Shaping a minibinder against a bacterial glycosyl transferase

The surface that our binder covered was a patchwork of helices, loops and a short strand, with hydrophobic side chains lying among charged ones. It belonged to a group 1 family glycosyl transferase from Pseudomonadota, and the 86-residue minibinder met it mainly with four strands. Every structure and outcome here came from computational prediction rather than measurement, so real binding may differ.

The target sequence: MRRVLMIGPGTNGGIAAVVDACLEPEFVSHWRIERLCSYEGPALPTQLRVMAAAGIRLLTRLLARRLAIVHAHSASRGSFWRKSVLCALADLFGVPYVFHVHSGEFGVFYGSECGPAAKWWIRRTLRRAACVIALTEAWSKVLLAIEPRASVRVIGNPVRVPDALPTEGGSGRPQVLFLGRLREKKGVFDLVRAIPLVLKRVPDAVFTLAGVGETEAVRRLALELGVSDAVRLPGWIGGGDKDAELSAARVLVLPSYFEGLPVCILEAMAAGVPVVATPVGGIPELLGEGECGLLVPPGDVQALAESLVVALEDTGLRRRLRESAFHRAVNYHAIRGVLRQLDAVYRSVTAAGRADAASR

The starting binder: MSKFRKYSYSFSREEMGIKREYQVFFFLFDNGDLIIFKFVNEYDPDGNLKPKVKVKFISENGKEKTFESENEEDIEKARELVKKLS

Co-folded model of the target and the binder:
């Protein structure tokens, strides 16, 4: 049986996490999935080297006739250009491709940042795809508005979901958990500025800011605001340590200015941790367009503080948010269901490919 | 009437010349009932407005009822209900 080649970035991030989750052993074995890295960092020499290597590796597999499907995981802008070129190469060799869109900004990219030739290429990329995967219904509508002839399926990002809503953790101090890079665009400084306001209402609250980045700047701001005793900075956490922090958290906060589709929100939803976040990128769609979490405007420190206090103290609302988000995670994001949908796409794509080949 | 807490926020998106403005209101009652009002104003590329409202009621035992409408009268009634609850 010929292989499925999955094309994505080689670095940590939301797309890499989705690709990793799709690598369940039975699914990988059944489709003989091979990974191809198309991006490892922003430096131009690295980009050129990695893209050249990816092109060579793809070409060798195409010439050897080893591929049944090319599955490209794409965002907007540079990610799109890299993946669309690789997909066009697969298309030239008669190998169907699945174009998997991970960016909620794709419509802005197309409409505001592209000229006629670029727009034509985008439309062609979508039209020639055997299947285009959108992460949400709203994104599907955008893609169909760009190219009505595209074949679009909605498949949400996967997350591991327990059999039942986890019991609410933490009989101890109320914990607010932030998972992400400690950078301004993630809103971590807005969060630190909110801490004094939260502590006036919830004096025993603890803020765990897990990640790397501008750690010293965060520490200095906490000191300046007199809230150092309430702030924990454990650095990057993953695996079992992340699971433990999620199970202990009373609320997860992600007050970002920019996001794709943040995996930490999915992980909180699956862990039964209510979410306070900003309505940017894919966050509104993750949270049921505002029905499964509390959304605050980016940069609004006062609204952020108020929503955190509510999530920390309002047991009734917290229970409802936990339930709604967990059910959404089960219905749209459970790994087994996501992989079943992806398997159905792959089966459909390979069946159509055989029909086309037979008719030659 | 029953005591409740109100939580609300707004956001907007613009894609392919279509702008959508969202207003979401949560009303959580002391008995555990939750009412969610979601108002969406969609503007097409020509600037024509297509307003919509979605109201979701979730009882304390988890039963859900949903009402959606693009009818201006229904939308006005929903906005009046939000004002009375505010």
């Amino acid at each position: 049986m010929r292989r499925v080649l999955m094309i994505g970035p080689g670095t940590n991030g939301g797309i890499a996490a989705v690709v990793d989750a799709c690598l369940e052993p039975e699914f990988v074995s059944h489709w003989r999935i091979e990974r191809l890295c198309s991006y490892e960092g922003p430096a131009l020499p690295t980009q050129l080297r990695v893209m050249a290597a990816a092109g060579i590796r793809l070409l060798t597999r195409l010439l050897a006739r080893r591929l049944a499907i090319v599955h490209a995981h794409s965002a907007s802008r540079g990610s799109f250009w890299r993946k669309s070129v690789l997909c066009a190469l697969a298309d030239l060799f008669g190998v169907p491709y699945v174009f998997h869109v991970h960016s909620g900004e794709f419509g802005v990219f197309y409409g505001s940042e592209c000229g006629p030739a670029a727009k034509w290429w985008i439309r062609r990329t979508l039209r020639r795809a055997a299947c285009v995967i959108a992460l949400t219904e709203a994104w599907s509508k955008v893609l169909l508005a760009i190219e009505p002839r595209a074949s679009v399926r909605v498949i949400g990002n996967p997350v591991r979901v327990p059999d039942a809503l986890p019991t609410e953790g933490g009989s101890g101090r109320p914990q607010v958990l932030f998972l992400g890079r400690l950078r301004e665009k993630k809103g971590v400084f807005d969060l630190v500025r909110a801490i004094p306001l939260v502590l006036k209402r919830v004096p025993d609250a603890v803020f765990t800011l897990a990640g790397v980045g501008e750690t010293e700047a965060v520490r200095r701001l906490a000191l300046e605001l007199g809230v150092s005793d309430a702030v924990r900075l454990p650095g990057w956490i993953g695996g079992g340590d992340k699971d433990a922090e999620l199970s202990a958290a009373r609320v997860l906060v992600l007050p970002s200015y920019f996001e794709g589709l943040p995996v930490c929100i999915l992980e909180a939803m699956a862990a039964g941790v209510p979410v306070v976040a900003t309505p940017v990128g894919g966050i509104p769609e993750l949270l049921g367009e505002g029905e499964c979490g509390l959304l605050v405007p980016p940069g609004d420190v006062q609204a952020l503080a108020e929503s955190l206090v509510v999530a920390l103290e309002d047991t009734g609302l917290r229970r409802r948010l936990r339930e709604s988000a967990f059910h959404r995670a089960v219905n749209y994001h459970a790994i087994r269901g996501v992989l079943r949908q992806l398997d159905a796409v792959y089966r459909s794509v390979t069946a159509a490919g055989r029909a086309d080949a037979a008719s030659r | 009437m029953s005591k409740f807490r109100k939580y609300s926020y707004s956001f907007s998106r613009e894609e392919m010349g279509i702008k959508r403005e969202y207003q979401v209101f949560f009303f959580l009652f002391d008995n555990g009932d939750l009412i969610i009002f979601k108002f969406v104003n969609e503007y097409d590329p020509d600037g024509n407005l297509k307003p919509k409202v979605k109201v979701k009621f979730i009882s304390e035992n988890g039963k859900e009822k949903t009402f959606e409408s693009e009818n201006e009268e229904d939308i006005e009634k929903a906005r009046e209900l939000v004002k009375k609850l505010s």

Each trial made one substitution in the parent, meaning the best design up to that point.

Trial 1. We began with Leu28→Trp on the binder's second strand, where leucine rested against the target's helical Gly316 and Leu317. Think of this substitution as a large downgrade to predicted binding. The variant could not be placed reliably, so there were no new contacts to inspect, but the indole may have been too bulky to fit against the helix. Leucine stayed.

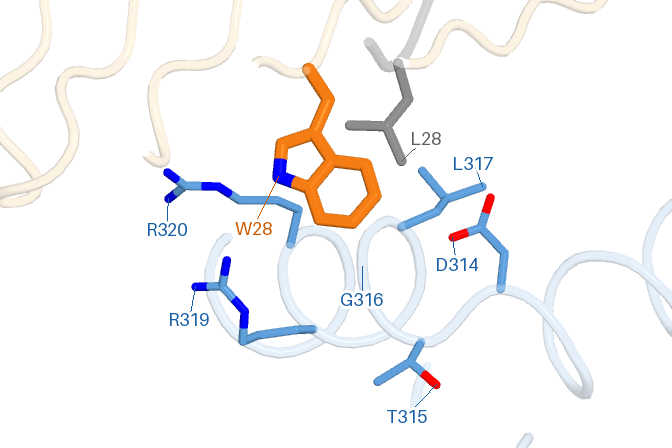
Leu28→Trp, with the old side chain in gray, the new one in orange, and target residues including Gly316, Leu317 and Arg320 in blue. In every panel, a dashed line is a polar contact in that particular model; a bond that most other predictions lack is treated as absent in the text.

Trial 2. On the same strand, Phe26→Ala removed a ring that lay against the target's Glu291 and Leu321. Modelled in complex with the target, this variant seemed a far weaker binder and was dropped. No trustworthy arrangement of the complex emerged. Presumably a methyl group could not fill the space the ring had occupied.

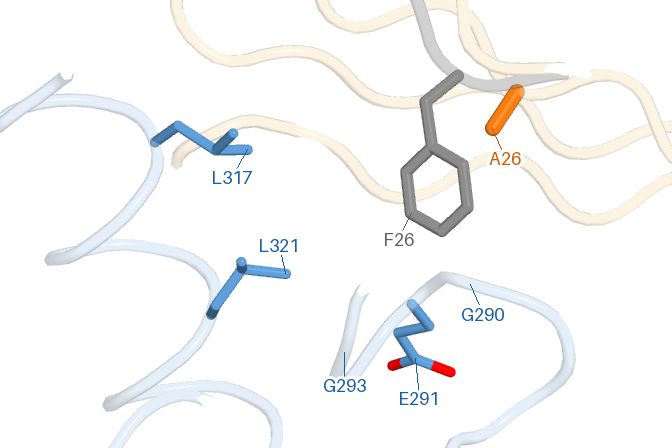
Phe26→Ala, shown with target Glu291, Leu317 and Leu321.

Trial 3. Glu76→Ala took us to the binder's first helix, where the glutamate had no lasting contact with the target. By the prediction, the variant probably bound about as strongly as the parent, which was kept. Alanine made no lasting contact either, as one would expect away from the interface.

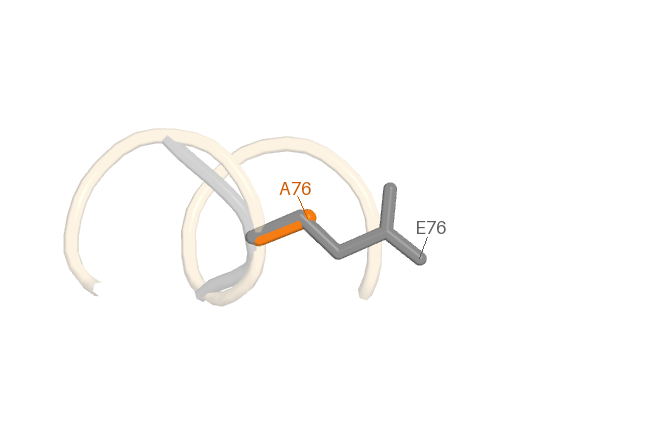
Glu76→Ala, with the old binder laid onto the new pose and no target residue near enough to draw.

Trial 4. Leu28→Phe again replaced the leucine that met target Gly316 and Leu317. This counted as a downgrade to computed binding, and leucine remained. The ring touched target Leu317 and Arg320, while binder Glu60 lost its backbone hydrogen bond to Arg320. Together with the tryptophan result, that suggested limited room beside the helix.

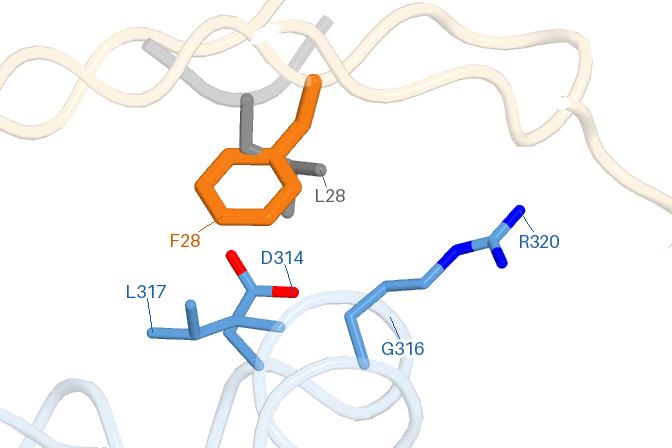
Leu28→Phe beside target Gly316, Leu317 and Arg320.

Trial 5. Tyr7→Phe, on the first strand, took the hydroxyl from a residue that touched target Val310 and Leu317 and hydrogen-bonded to Asp314. In the modelled complex, the variant seemed no different as a binder and was not adopted. Phenylalanine lost that hydrogen bond, kept both hydrophobic partners and added target Leu294. Elsewhere, binder Lys38 gained a hydrogen bond to the backbone of target Glu289, while binder Phe11 and Glu60 let go of target Pro284 and Arg320, respectively. The gains may have offset the losses.

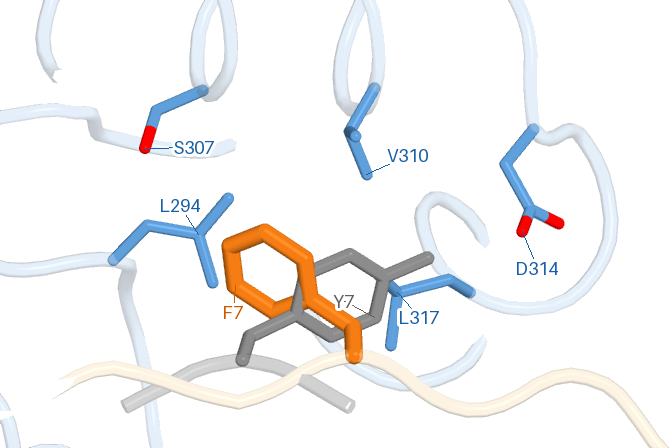
Tyr7→Phe among target Leu294, Val310, Asp314 and Leu317.

Trial 6. Further along that strand, Phe11→Ile replaced a ring nestled against target Pro279, Pro284 and Leu295. The variant was predicted to bind less strongly, so phenylalanine stayed. Its placement was too uncertain to read contacts from. Perhaps a smaller, branched side chain could not cover the prolines as a flat aromatic face did.

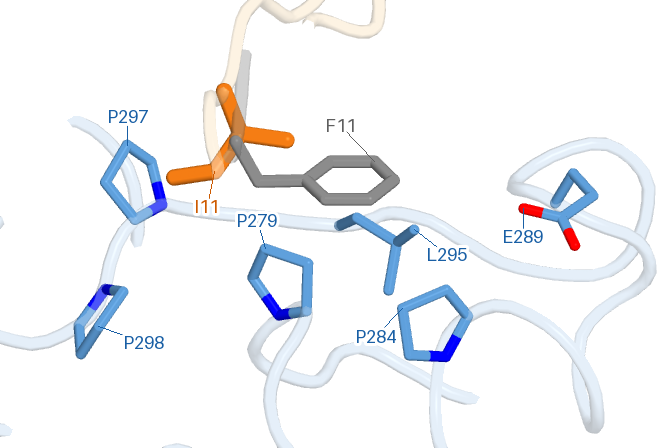
Phe11→Ile with target Pro279, Pro284 and Leu295.

Trial 7. Glu60→Asp shortened a binder loop residue whose backbone hydrogen-bonded to target Arg320. Think of it as neutral for predicted binding. Aspartate kept that bond and formed salt bridges with target Arg319 and Arg320, while binder Tyr9 lost its packing against target Gly290. Surface salt bridges often barely repay the cost of shedding water, which may have applied here. The parent was unchanged.

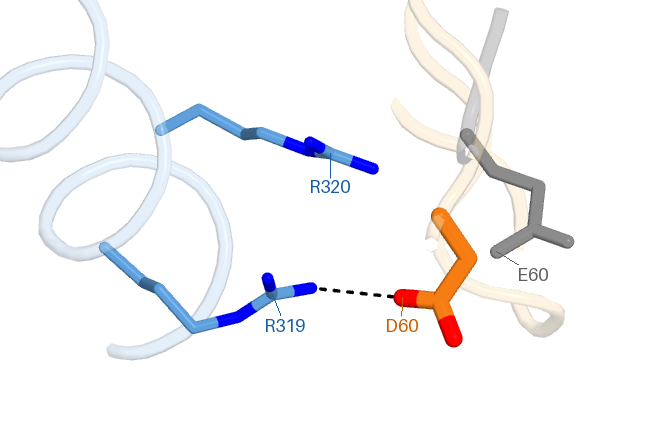
Glu60→Asp next to target Arg319 and Arg320.

Trial 8. Met16→Trp enlarged a binder loop residue that only grazed target Gly107, Tyr110, Val142 and Ile146. Modelled with the target, the variant appeared to bind much as before, and methionine was retained. Tryptophan settled against all four residues and Gly111, and binder Arg13 gained a hydrogen bond to the backbone of target Gly281. The contacts did not explain why nothing improved.

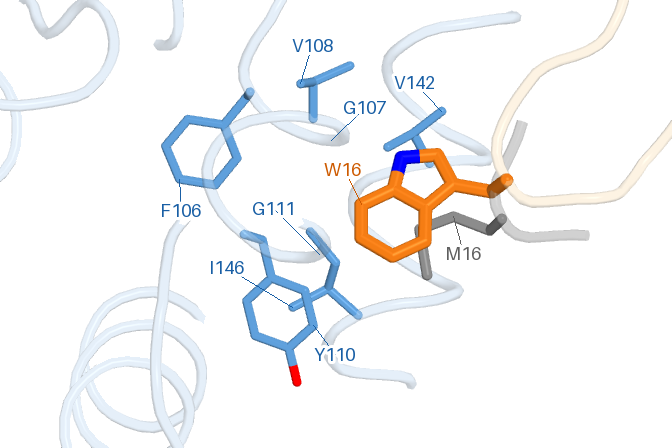
Met16→Trp with target Gly107, Tyr110, Gly111, Val142 and Ile146.

Trial 9. Arg13→Tyr changed a first-strand residue that merely brushed target Ala138, Gly281 and Glu285. Going by the prediction, this variant probably bound more strongly, and it became the parent. Tyrosine lay against target Pro279 and Pro284 and hydrogen-bonded to Glu289, whose backbone also gained a bond from binder Lys38. A rigid ring with a polar tip likely suited these prolines and their acidic neighbour better than a flexible arginine had.

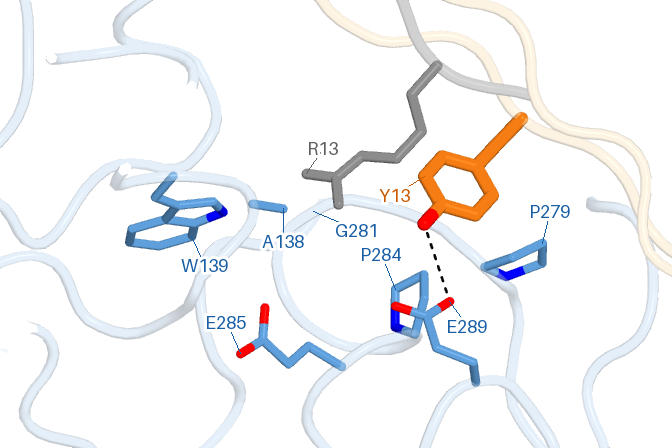
Arg13→Tyr near target Pro279, Pro284, Glu285 and Glu289.

Trial 10. Met16→Phe returned to the loop methionine, which in this parent leaned on target Val142. The substitution was neutral for computed binding and was left behind. Phenylalanine met the same valine, apparently offering it nothing that methionine had not.

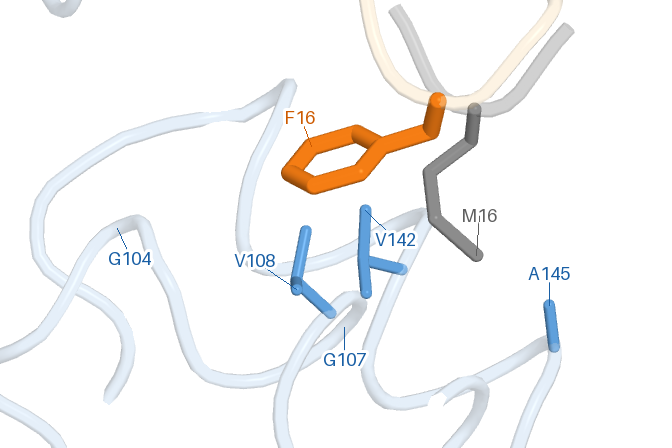
Met16→Phe, shown with target Gly107, Val108 and Val142.

Trial 11. Tyr9→Trp replaced a first-strand tyrosine that touched target Gly290, Leu294 and Leu295 and hydrogen-bonded to the backbones of Gly290 and Gly293. Modelled in the complex, the variant was seemingly a stronger binder, so Trp9 joined Tyr13 in the parent. The indole lay against target Leu294 and Leu317 and hydrogen-bonded to Ser307. Binder Tyr7 traded target Leu294 and Ser307 for packing and a hydrogen bond with Asp314, and binder Tyr22 lost a hydrogen bond to target Glu289. The broader ring may have helped by bridging the target's strand and helix while satisfying its own polar nitrogen.

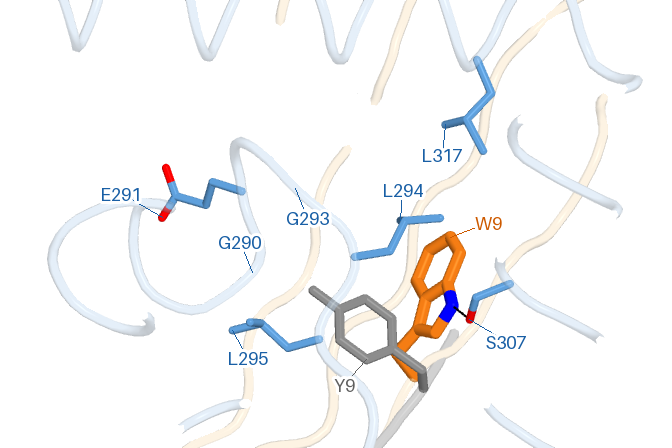
Tyr9→Trp among target Gly290, Leu294, Ser307 and Leu317.

Trial 12. Glu15→Leu removed a charge from the first strand, where glutamate touched target Ala138. The variant was expected to bind about as strongly and was not taken forward. Leucine touched the same alanine, suggesting that this small contact cared little about charge.

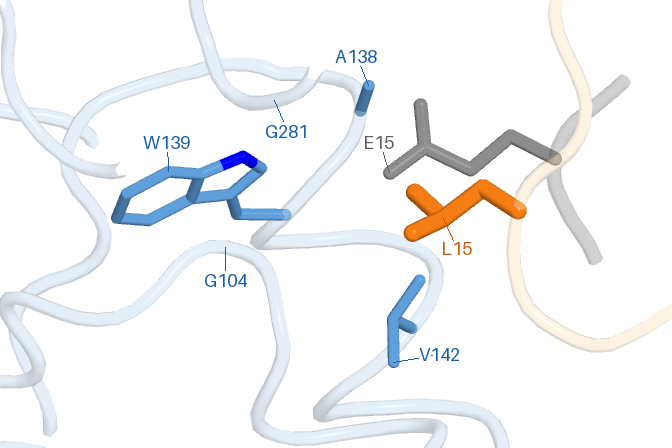
Glu15→Leu beside target Ala138, Trp139 and Val142.

Trial 13. Met16→Asp put an acid in place of the loop methionine resting on target Val142. Think of this one as a downgrade to predicted binding. Aspartate only skimmed target Gly107, Val108 and Val142. Since tryptophan and phenylalanine had been tolerated, a short, charged side chain was probably a poor match for this nonpolar patch. Methionine stayed.

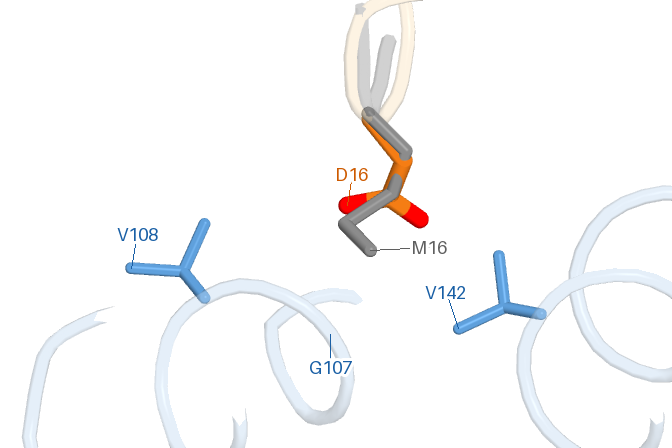
Met16→Asp, with the old binder laid onto the new pose, near target Gly107, Val108 and Val142.

Trial 14. Ile58→Pro altered the fourth strand, where isoleucine lay against target Arg320. As modelled, the variant seemed neither a stronger nor a weaker binder, and the parent stood. Proline made no persistent contact, and binder Ser59 lost its backbone hydrogen bond to Arg320. Those interactions were apparently dispensable, perhaps because other binder residues still held the arginine.

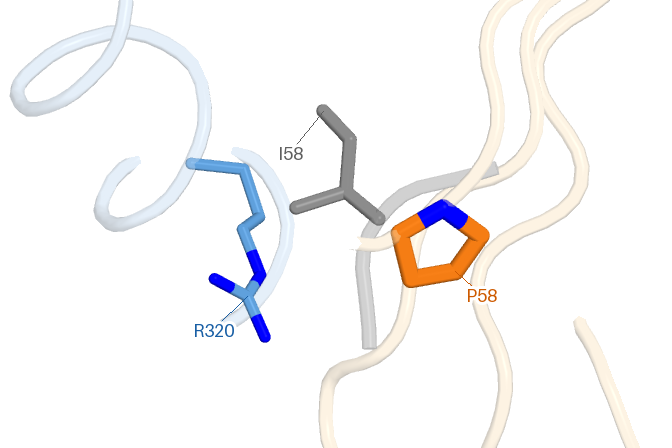
Ile58→Pro alongside target Arg320.

Trial 15. Met16→Ile introduced a branched side chain where methionine met target Val142. By the prediction, this variant probably bound about as strongly, and it was set aside. Isoleucine kept the valine contact, though binder Ser59 again lost its backbone bond to target Arg320. Nonpolar character seemed to matter more here than shape.

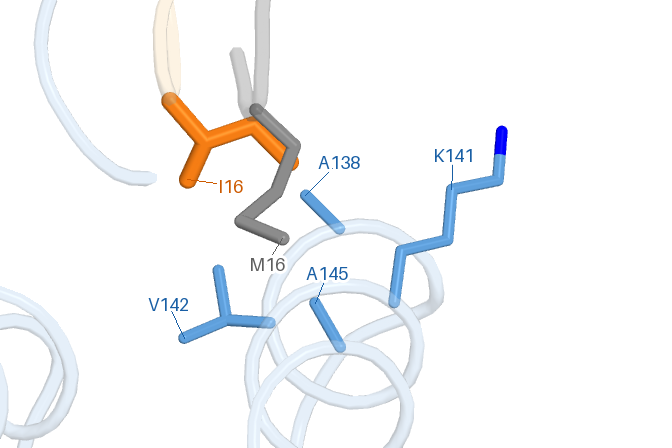
Met16→Ile with target Ala138, Lys141, Val142 and Ala145.

Trial 16. Leu28→Val shortened the second-strand leucine facing target Gly316 and Leu317. This was an upgrade to predicted binding, and it was carried forward. Valine kept both contacts, while binder Trp9 reached target Val310 and the backbone of binder Glu60 gained a hydrogen bond to target Arg320. Given that phenylalanine had fared worse and tryptophan far worse, the smaller side chain plausibly let the sheet sit more snugly against the helix.

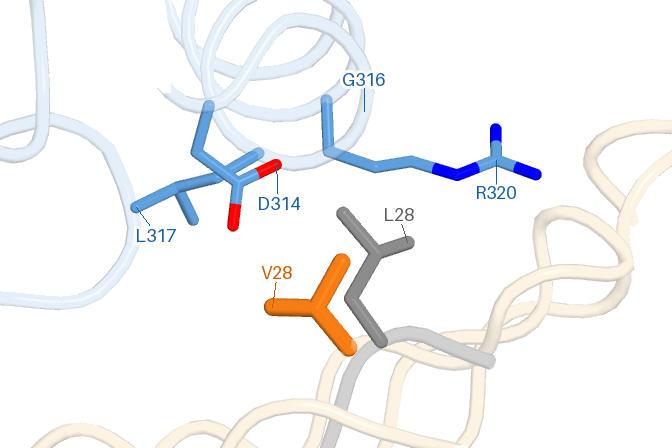
Leu28→Val beside target Gly316, Leu317 and Arg320.

The best design overall thus combined Arg13→Tyr, Tyr9→Trp and Leu28→Val. It was predicted to bind far better than the starting binder, and its interface was modelled with confidence.

The final binder: MSKFRKYSWSFSYEEMGIKREYQVFFFVFDNGDLIIFKFVNEYDPDGNLKPKVKVKFISENGKEKTFESENEEDIEKARELVKKLS

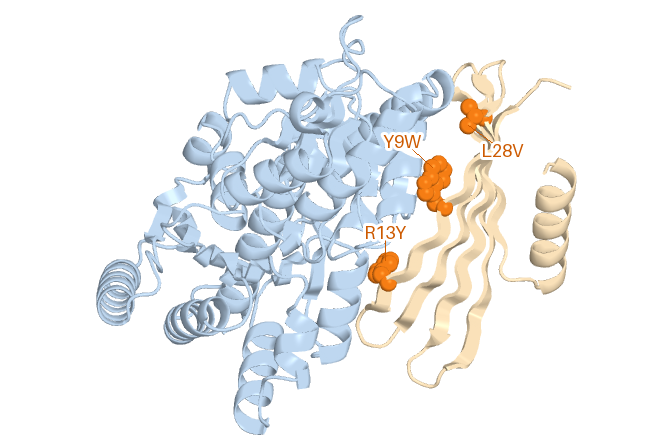
The whole final complex, with the target in pale blue, the binder in pale orange and the side chains that differ from the start as orange spheres.

So what did this target want? The predictions favored an aromatic row on the binder's first strand. In the final complex, Trp9 met target Leu294, Val310 and Ser307, Phe11 covered target Pro279, Gly290 and Leu295, and Tyr13 rested on target Pro284. Binder position 7, facing target Val310 and Leu317, accepted tyrosine or phenylalanine. On the second strand, the predictions favored the ring of Phe26 and a compact valine at position 28, while loop position 16 accepted every hydrophobic residue tried.

Around that core, binder Arg5 paired with target Asp314, binder Lys38, Lys54 and Lys56 paired with target Glu291, and the binder's backbone held target Arg320, although those charge pairs were never tested by substitution. Extra salt bridges at binder position 60 and extra bulk at 16 brought no predicted gain. The changes to avoid, as far as the predictions went, were large rings at position 28, trading the ring at 11 or 26 for a smaller aliphatic group, and a short acid at 16.